A binder at this site on a Rhodocyclaceae lytic transglycosylase faces a chemically mixed surface, where exposed nonpolar side chains lie among amides, charged groups and backbone atoms that need hydrogen-bond partners once water is displaced.

Target sequence: MCLFLLALMGIGPALATEPCVVEAAERFRLPPSLILAVMRVEGGKSGQVLYNQNGSFDIGPMQINSLWLPEIQRRGGTLELIAHHRCANIHFGTWLLSRGFANIDPARIDQATFWRAVGNYHSRTPEHNSRYARAVWNAWHKLMAAQRP

Starting antibody Fv: VH: QVQLVQSGGEVKKPGASVKVSCKASGYTFTIYYLSWVRQAPGQGLEWMGWIPPGLGTTNYEQKFQGRVTMTTDTSTGTAYMELRSLTSDDTAVYYCARLNFSYDGDDPGMLMDVWGQGTTVTVSS VL: DIQLTQSPDSLAVSLGERATINCKSSQSVFDDRFGLNFLAWYQQKPGQPPKLLIYWASKRASGVPDRFSGSGSGTDFTLTISSLQAEDVAVYYCQQLVKTPYTFGGGTKVDIK

Here is the predicted structure of the unmutated complex.
């Protein structure tokens, strides 16, 4: 688990990790490759907004849900920043990803609880959580395969 | 301390327009949704639409599409709802309400926690 | 659109007795992202705006007496006033916030018998 996460810090010219992802990973204690895998699954871009049926919307590279805006503001963020500034979006998106681990006993984390926590970024319902976690796991595997020399 | 204060009641003739204001105070205006809800005499509550934070697109209930315009003035923290081509069926009390997020259990949930006092619009010939 | 049907339309209850109001939705009001039922209950007295009582189907809003409780999931929801007080005479509405338009139930008038 921790060794698995540390191994994801590999270096290669084709997969050099952008500074914003590295900084977020260090701050929130998540693997950079996990953040990249989530970003690939979300597929968002700076300035992009996608609407949900409940009237909320998802913002930017990590598709941050607009319902989080008041809490993001309490932490020094703004709608303008997460919508138009890639590093700000990645920072707050990674913070939200890390919240999925908040109720997991660190001593009891295993592969199943880890991926359930990842799936919490998208949904807390078992079916949707598992589907999202598999999508992120697949994206992560593609990233790790690309890092091989 | 969170407060929504609406403009005063109005009497209009059929075919006219009305613009109701809703001044917000005690919170950061630009990061919360604001909804408009109306209530005809003796009737239930009817959601008309909302103004999302910043980048979002206004969403109107179908029956008001084309007749309603919801706007904001962020410099004053004031929302506006304009309803055009009024008929007697538009006689109602019009409320603004803030869509808030509960933080209990660390997950946000949607709720309309603060309501304006209401603005009575009477449409009569 | 999600339709909410409240029953009964009106209810007369003796002081201190239990009042029970039902709200049925045409579609689930369960939000997959948060794992919660986005259903709210409001109290409205004449000449006043609605007042939030319950959100997430069962969570009491701040300052709401504990005689008010909400229950249910999916499509079937209940508001219970465990011991009716004189100040509870009002019209009660349910609302779903899972999908726009954010529809309301038709209301239930609660009176003292």
């Amino acid at each position: 688990m921790c060794l698995f996460l540390l191994a994801l810090m590999g270096i290669g010219p084709a997969l050099a990790t952008e500074p914003c992802v590295v900084e977020a990973a260090e701050r929130f204690r998540l693997p950079p490759s996990l953040i990249l895998a989530v970003m690939r699954v979300e597929g968002g871009k700076s300035g992009q907004v996608l609407y949900n049926q409940n009237g909320s919307f998802d913002i930017g590279p990590m598709q941050i849900n607009s319902l989080w805006l008041p809490e993001i503001q309490r932490r020094g963020g703004t709608l303008e920043l997460i919508a138009h500034h890639r590093c700000a979006n990645i920072h707050f998106g990674t913070w939200l990803l890390s919240r999925g681990f908040a109720n997991i006993d660190p001593a009891r984390i295993d592969q199943a609880t880890f991926w359930r926590a990842v799936g919490n970024y998208h949904s807390r319902t078992p079916e949707h959580n598992s589907r999202y976690a598999r999508a992120v796991w697949n994206a992560w595997h593609k990233l790790m395969a690309a890092q091989r020399p | 301390q969170v407060q929504l204060v609406q403009s005063g009641g109005e009497v209009k003739k059929p075919g006219a327009s009305v613009k109701v204001s809703c001044k917000a105070s005690g919170y950061t205006f630009t990061i919360y949704y604001l909804s408009w809800v109306r209530q005809a005499p003796g009737q239930g509550l009817e959601w008309m639409g909302w103004i999302p934070p910043g980048l979002g697109t206004t969403n109107y209930e179908q029956k008001f599409q084309g007749r309603v315009t919801m706007t904001t003035d962020t410099s004053t923290g004031t929302a506006y709802m304009e309803l055009r081509s009024l008929t007697s069926d538009d006689t109602a009390v019009y409320y603004c309400a803030r869509l808030n997020f509960s933080y209990d259990g660390d997950d946000p949930g949607m709720l309309m926690d603060v309501w304006g006092q209401g603005t009575t619009v009477t449409v009569s010939s | 659109d999600i339709q909410l049907t409240q029953s009964p339309d009106s209810l007369a209850v003796s002081l201190g007795e239990r009042a029970t109001i039902n709200c049925k939705s045409s579609q689930s009001v369960f939000d997959d992202r948060f794992g919660l039922n986005f259903l709210a209950w409001y109290q409205q007295k004449p000449g006043q705006p609605p007042k939030l009582l319950i959100y997430w189907a069962s969570k009491r809003a701040s300052g709401v007496p504990d005689r008010f409780s909400g229950s249910g999931s999916g499509t079937d929801f209940t508001l219970t006033i465990s011991s009716l007080q004189a100040e509870d005479v009002a019209v009660y509405y349910c609302q779903q916030l899972v999908k726009t338009p954010y529809t309301f139930g038709g209301g239930t008038k609660v009176d003292i018998k």

Binder residues are marked HC (heavy chain) or LC (light chain), and unmarked residues belong to the target. Numbering is sequential along each chain. All structures and effects on binding are computed by a model rather than measured. Each trial is compared with the parent sequence, the best design so far.

In trial 1, LC V98A in CDR-L3 is favored by the calculation and enters the parent sequence. Valine makes a backbone-to-backbone hydrogen bond with Asn54, whereas alanine only grazes Gln53 and Asn54. These contacts do not explain the gain, although removing a branched side chain may ease the loop's fit.

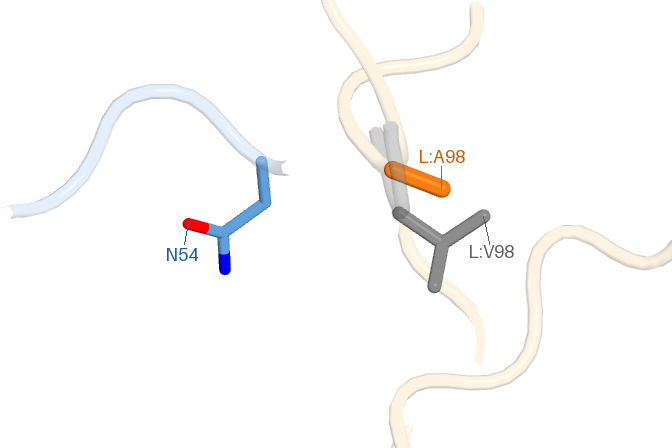
LC V98A near Asn54, with the old side chain in gray, the new one in orange and the target in blue. Only one of the repeated predictions is pictured each time, with dashes for its possible hydrogen bonds; some don't hold up in repeat predictions, and the text doesn't count them.

Trial 2, LC A98Q, scores below the parent sequence. Alanine's light contact with Gln53 and Asn54 gives way to a pose the model cannot place reliably. The longer, polar glutamine may be harder to accommodate, and alanine stays.

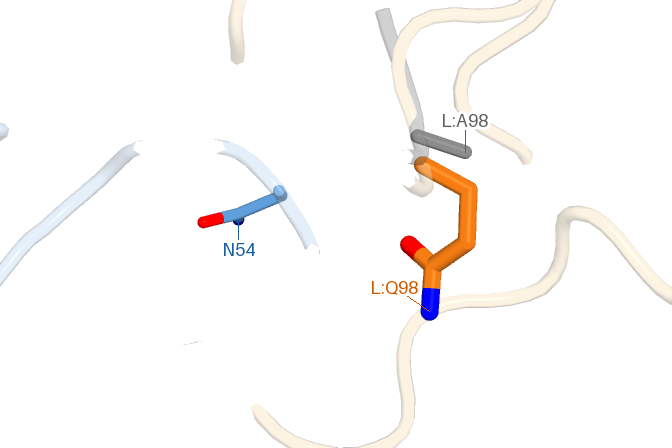
LC A98Q beside Asn54.

With LC D32Y in trial 3, the modelled interface improves, and the substitution is kept. In CDR-L1, aspartate hydrogen-bonds to His128 and rests against it. Tyrosine gives up that bond but lies against both His122 and His128, adding a backbone hydrogen bond with Thr125 to the one with Ser123. An aromatic ring plausibly suits this histidine pair. Elsewhere, HC Thr57 gains a bond to Tyr51 and HC Asp106 meets Arg124, while LC Phe30 leaves Thr125.

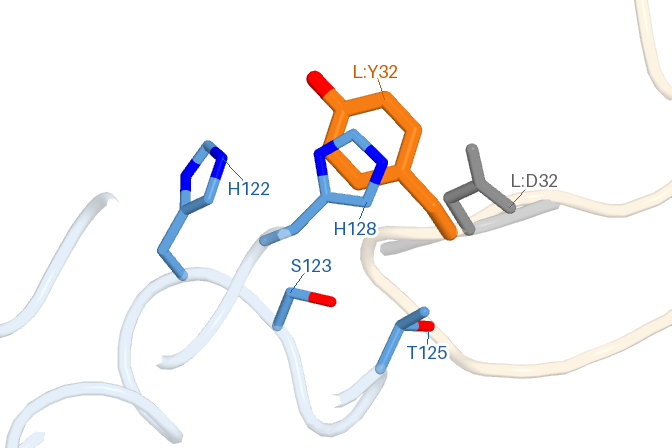
LC D32Y with His122, Ser123, Thr125 and His128.

Trial 4, HC I31H in CDR-H1, is strongly disfavored by the calculation. Isoleucine sits against Pro70 and Gln73 on a target helix, and the histidine variant yields no dependable structure. A polar, flat ring may be a poor replacement for aliphatic packing here.

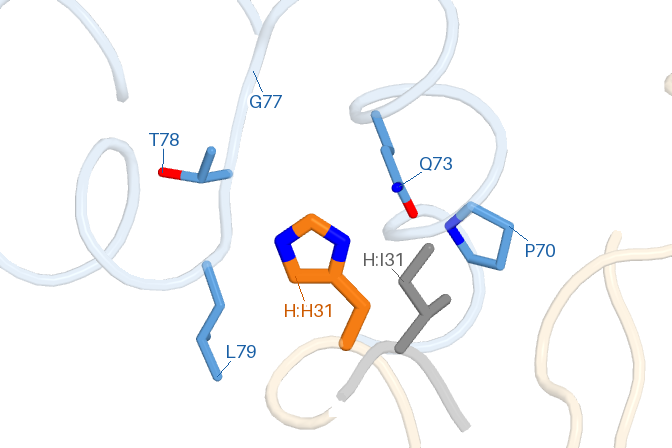
HC I31H with Pro70, Gln73 and Leu79.

HC F101M in trial 5 scores about level with the parent sequence and is not adopted. Methionine covers Leu67 and Pro70 from CDR-H3 as phenylalanine does, suggesting that a flexible nonpolar chain suffices in this background, although contacts elsewhere with Gln53, Glu71 and Arg124 lapse.

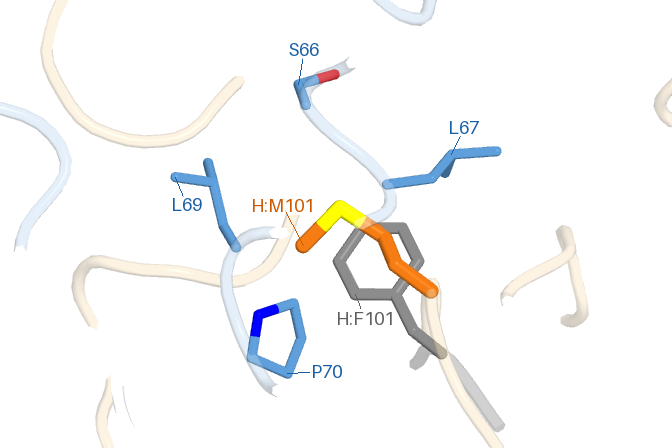
HC F101M with Ser66, Leu67, Leu69 and Pro70.

In trial 6, LC Y32S makes the design less likely to bind, by the model. Serine preserves the backbone bonds with Ser123 and Thr125 and still touches His128, but no longer reaches His122. Tyrosine's advantage therefore appears to involve its ring, beyond those bonds alone.

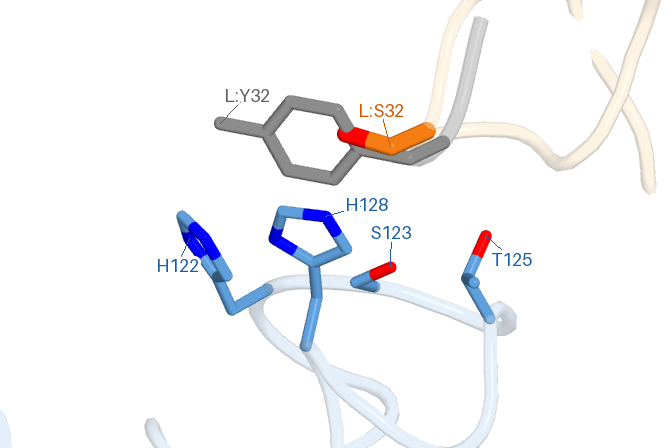
LC Y32S with His122, Ser123, Thr125 and His128.

Trial 7, LC Y32H, is neither favored nor disfavored, so tyrosine remains. Histidine retains contact with both target histidines, consistent with a preference for a ring. It adds packing against Thr125 and hydrogen bonds with Ser123 and the Arg124 backbone, while contacts around Arg99 rearrange. The extra bonds bring no net predicted benefit.

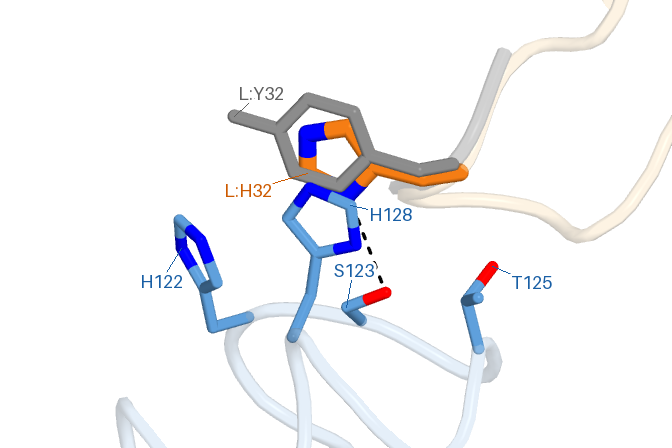
LC Y32H among His122, Ser123, Thr125 and His128.

HC P52N, in trial 8, scores above the parent sequence and is carried forward. Proline in CDR-H2 has no persistent target contact, whereas the asparagine amide can hydrogen-bond, here with Tyr51. HC Leu55 now meets Tyr51 and Phe57, and HC Met110 reaches Gly55 as HC Trp50 leaves it. HC Thr57 loses its backbone bond to Tyr51, and LC Lys99 withdraws from Gln53. The gain may reflect both the new bond and the repacking.

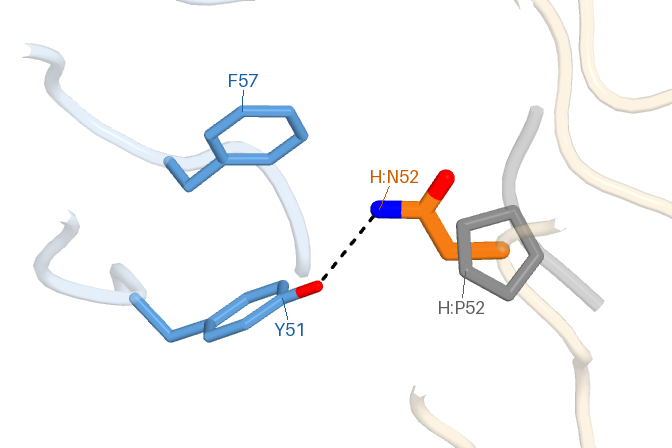
HC P52N beside Tyr51 and Phe57.

Trial 9 repeats HC F101M, and the modelled interface deteriorates sharply. Methionine now touches Leu67 but misses Pro70, while HC Asp106 loses its backbone bond to Arg99 and HC Asp107 its salt bridge with Arg124. The same substitution is neutral before HC P52N, so tolerance depends on background. Phenylalanine stays, its rigid ring perhaps steadying CDR-H3.

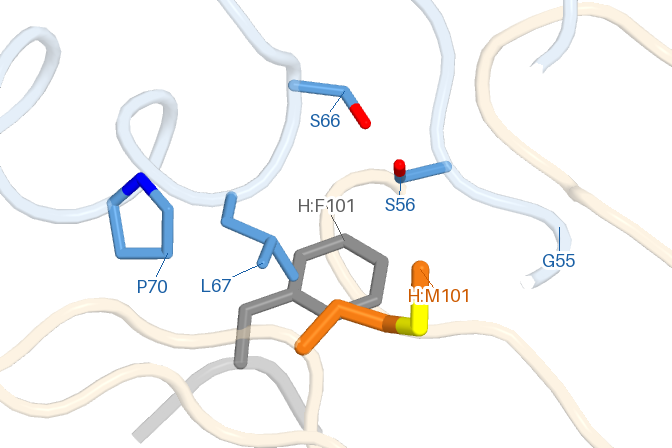
HC F101M with Gly55, Ser56, Ser66, Leu67 and Pro70.

The calculation disfavors LC K99Q in trial 10. Lysine in CDR-L3 only brushes Gln53 and Asn54, while glutamine settles against Gln53. The closer contact does not account for the decline, though the lost positive charge could matter.

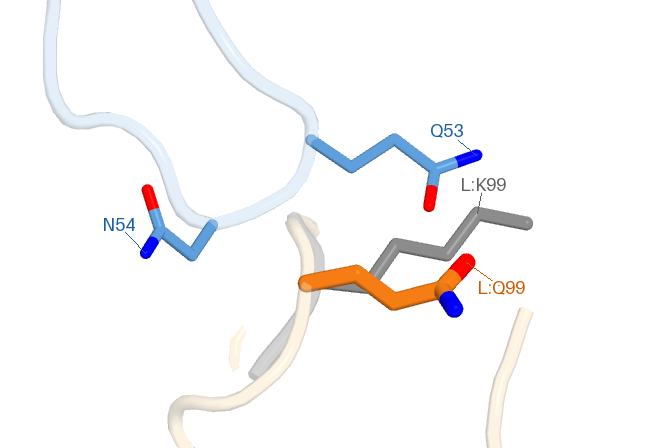
LC K99Q near Gln53 and Asn54.

In trial 11, HC I31L scores below the parent sequence. Isoleucine spans Leu69, Pro70 and Gln73, but leucine retains only Gln73. Because the two are isomers, branching pattern seems to matter as well as nonpolar character, a shape requirement that would also fit the histidine result.

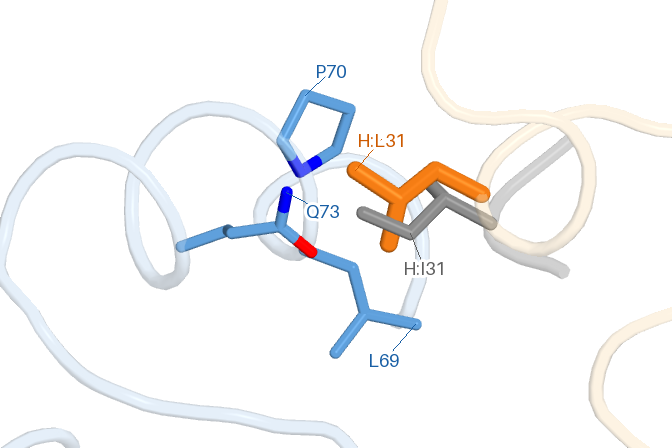
HC I31L with Leu69, Pro70 and Gln73.

Trial 12, HC Y33F in CDR-H1, leaves the design far less likely to bind, by the model. Tyrosine hydrogen-bonds to the Gly55 backbone and lies against Gly55 and Phe57. Phenylalanine contacts Tyr51 and Phe57 but loses both interactions with Gly55. The hydroxyl probably anchors the ring while satisfying a backbone polar group.

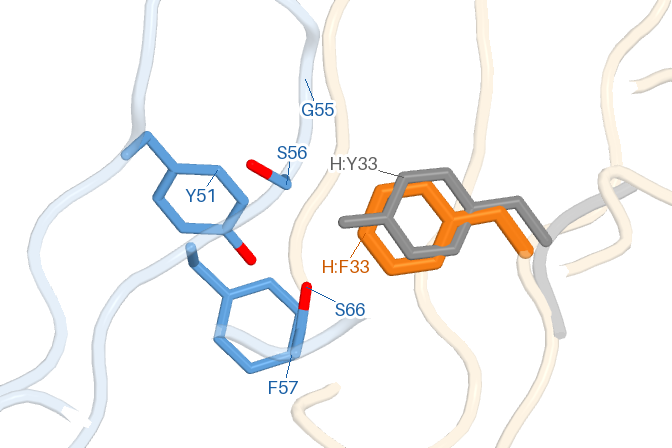
HC Y33F with Tyr51, Gly55 and Phe57.

HC D106E in trial 13 scores about the same as the parent sequence, which keeps aspartate. Aspartate has a backbone bond to Arg99 and touches Arg124, whereas the longer glutamate holds no lasting contact. Within the same CDR-H3 loop, HC Asp107 switches its salt bridge from Arg124 to Arg99 and HC Ser102 meets Pro70, which may compensate.

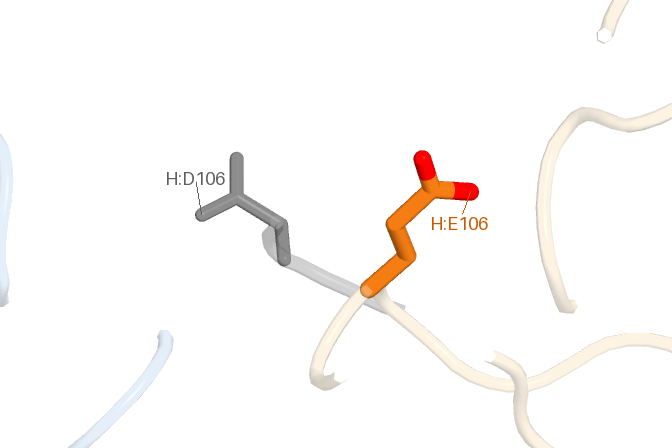
HC D106E, with the old binder laid onto the new pose and no target residue close enough to draw.

With the reversion LC Y32D in trial 14, the modelled interface deteriorates. Aspartate recovers its hydrogen bond to His128 but loses the His122 contact and the backbone bond with Thr125, again suggesting that a ring spanning both histidines is worth more.

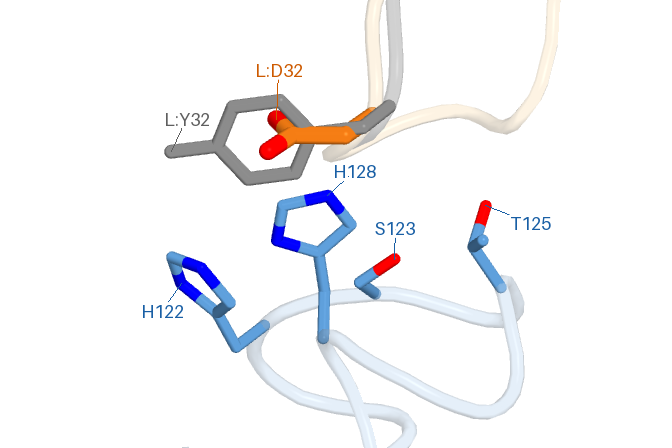
LC Y32D with His122, Ser123, Thr125 and His128.

The best design combines LC V98A + LC D32Y + HC P52N. It scores far above the starting Fv, and its interface is predicted with confidence.

Final sequence: VH: QVQLVQSGGEVKKPGASVKVSCKASGYTFTIYYLSWVRQAPGQGLEWMGWINPGLGTTNYEQKFQGRVTMTTDTSTGTAYMELRSLTSDDTAVYYCARLNFSYDGDDPGMLMDVWGQGTTVTVSS VL: DIQLTQSPDSLAVSLGERATINCKSSQSVFDYRFGLNFLAWYQQKPGQPPKLLIYWASKRASGVPDRFSGSGSGTDFTLTISSLQAEDVAVYYCQQLAKTPYTFGGGTKVDIK

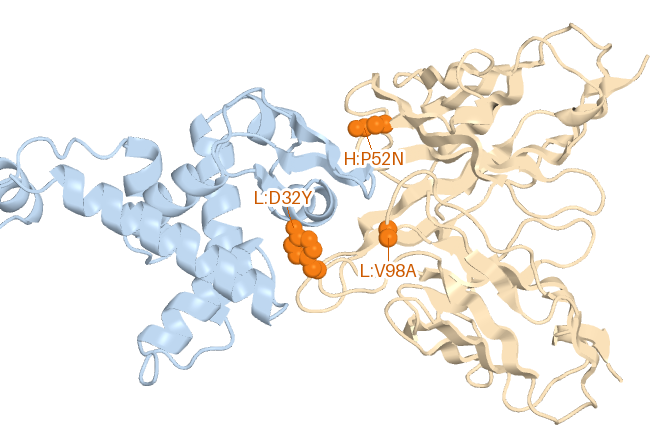
The final complex, with the target pale blue, the binder pale orange and the substituted side chains as orange spheres.

Against this target, the predictions favor shape-matched nonpolar side chains on the helix around Leu67 and Pro70, namely isoleucine at HC 31 and phenylalanine at HC 101. Along the strands, they favor hydrogen-bonding groups: HC Tyr33 for the Gly55 backbone and HC Asn52 for Tyr51. His122 and His128 are best met by a ring at LC 32, either tyrosine or histidine. In CDR-L3, small LC Ala98 and charged LC Lys99 are preferred despite little direct contact, while HC 106 accepts either acidic residue. The calculations argue against removing the HC Tyr33 hydroxyl, histidine or leucine at HC 31, serine or aspartate at LC 32, glutamine at LC 98 or 99, and methionine at HC 101 once HC Asn52 is present.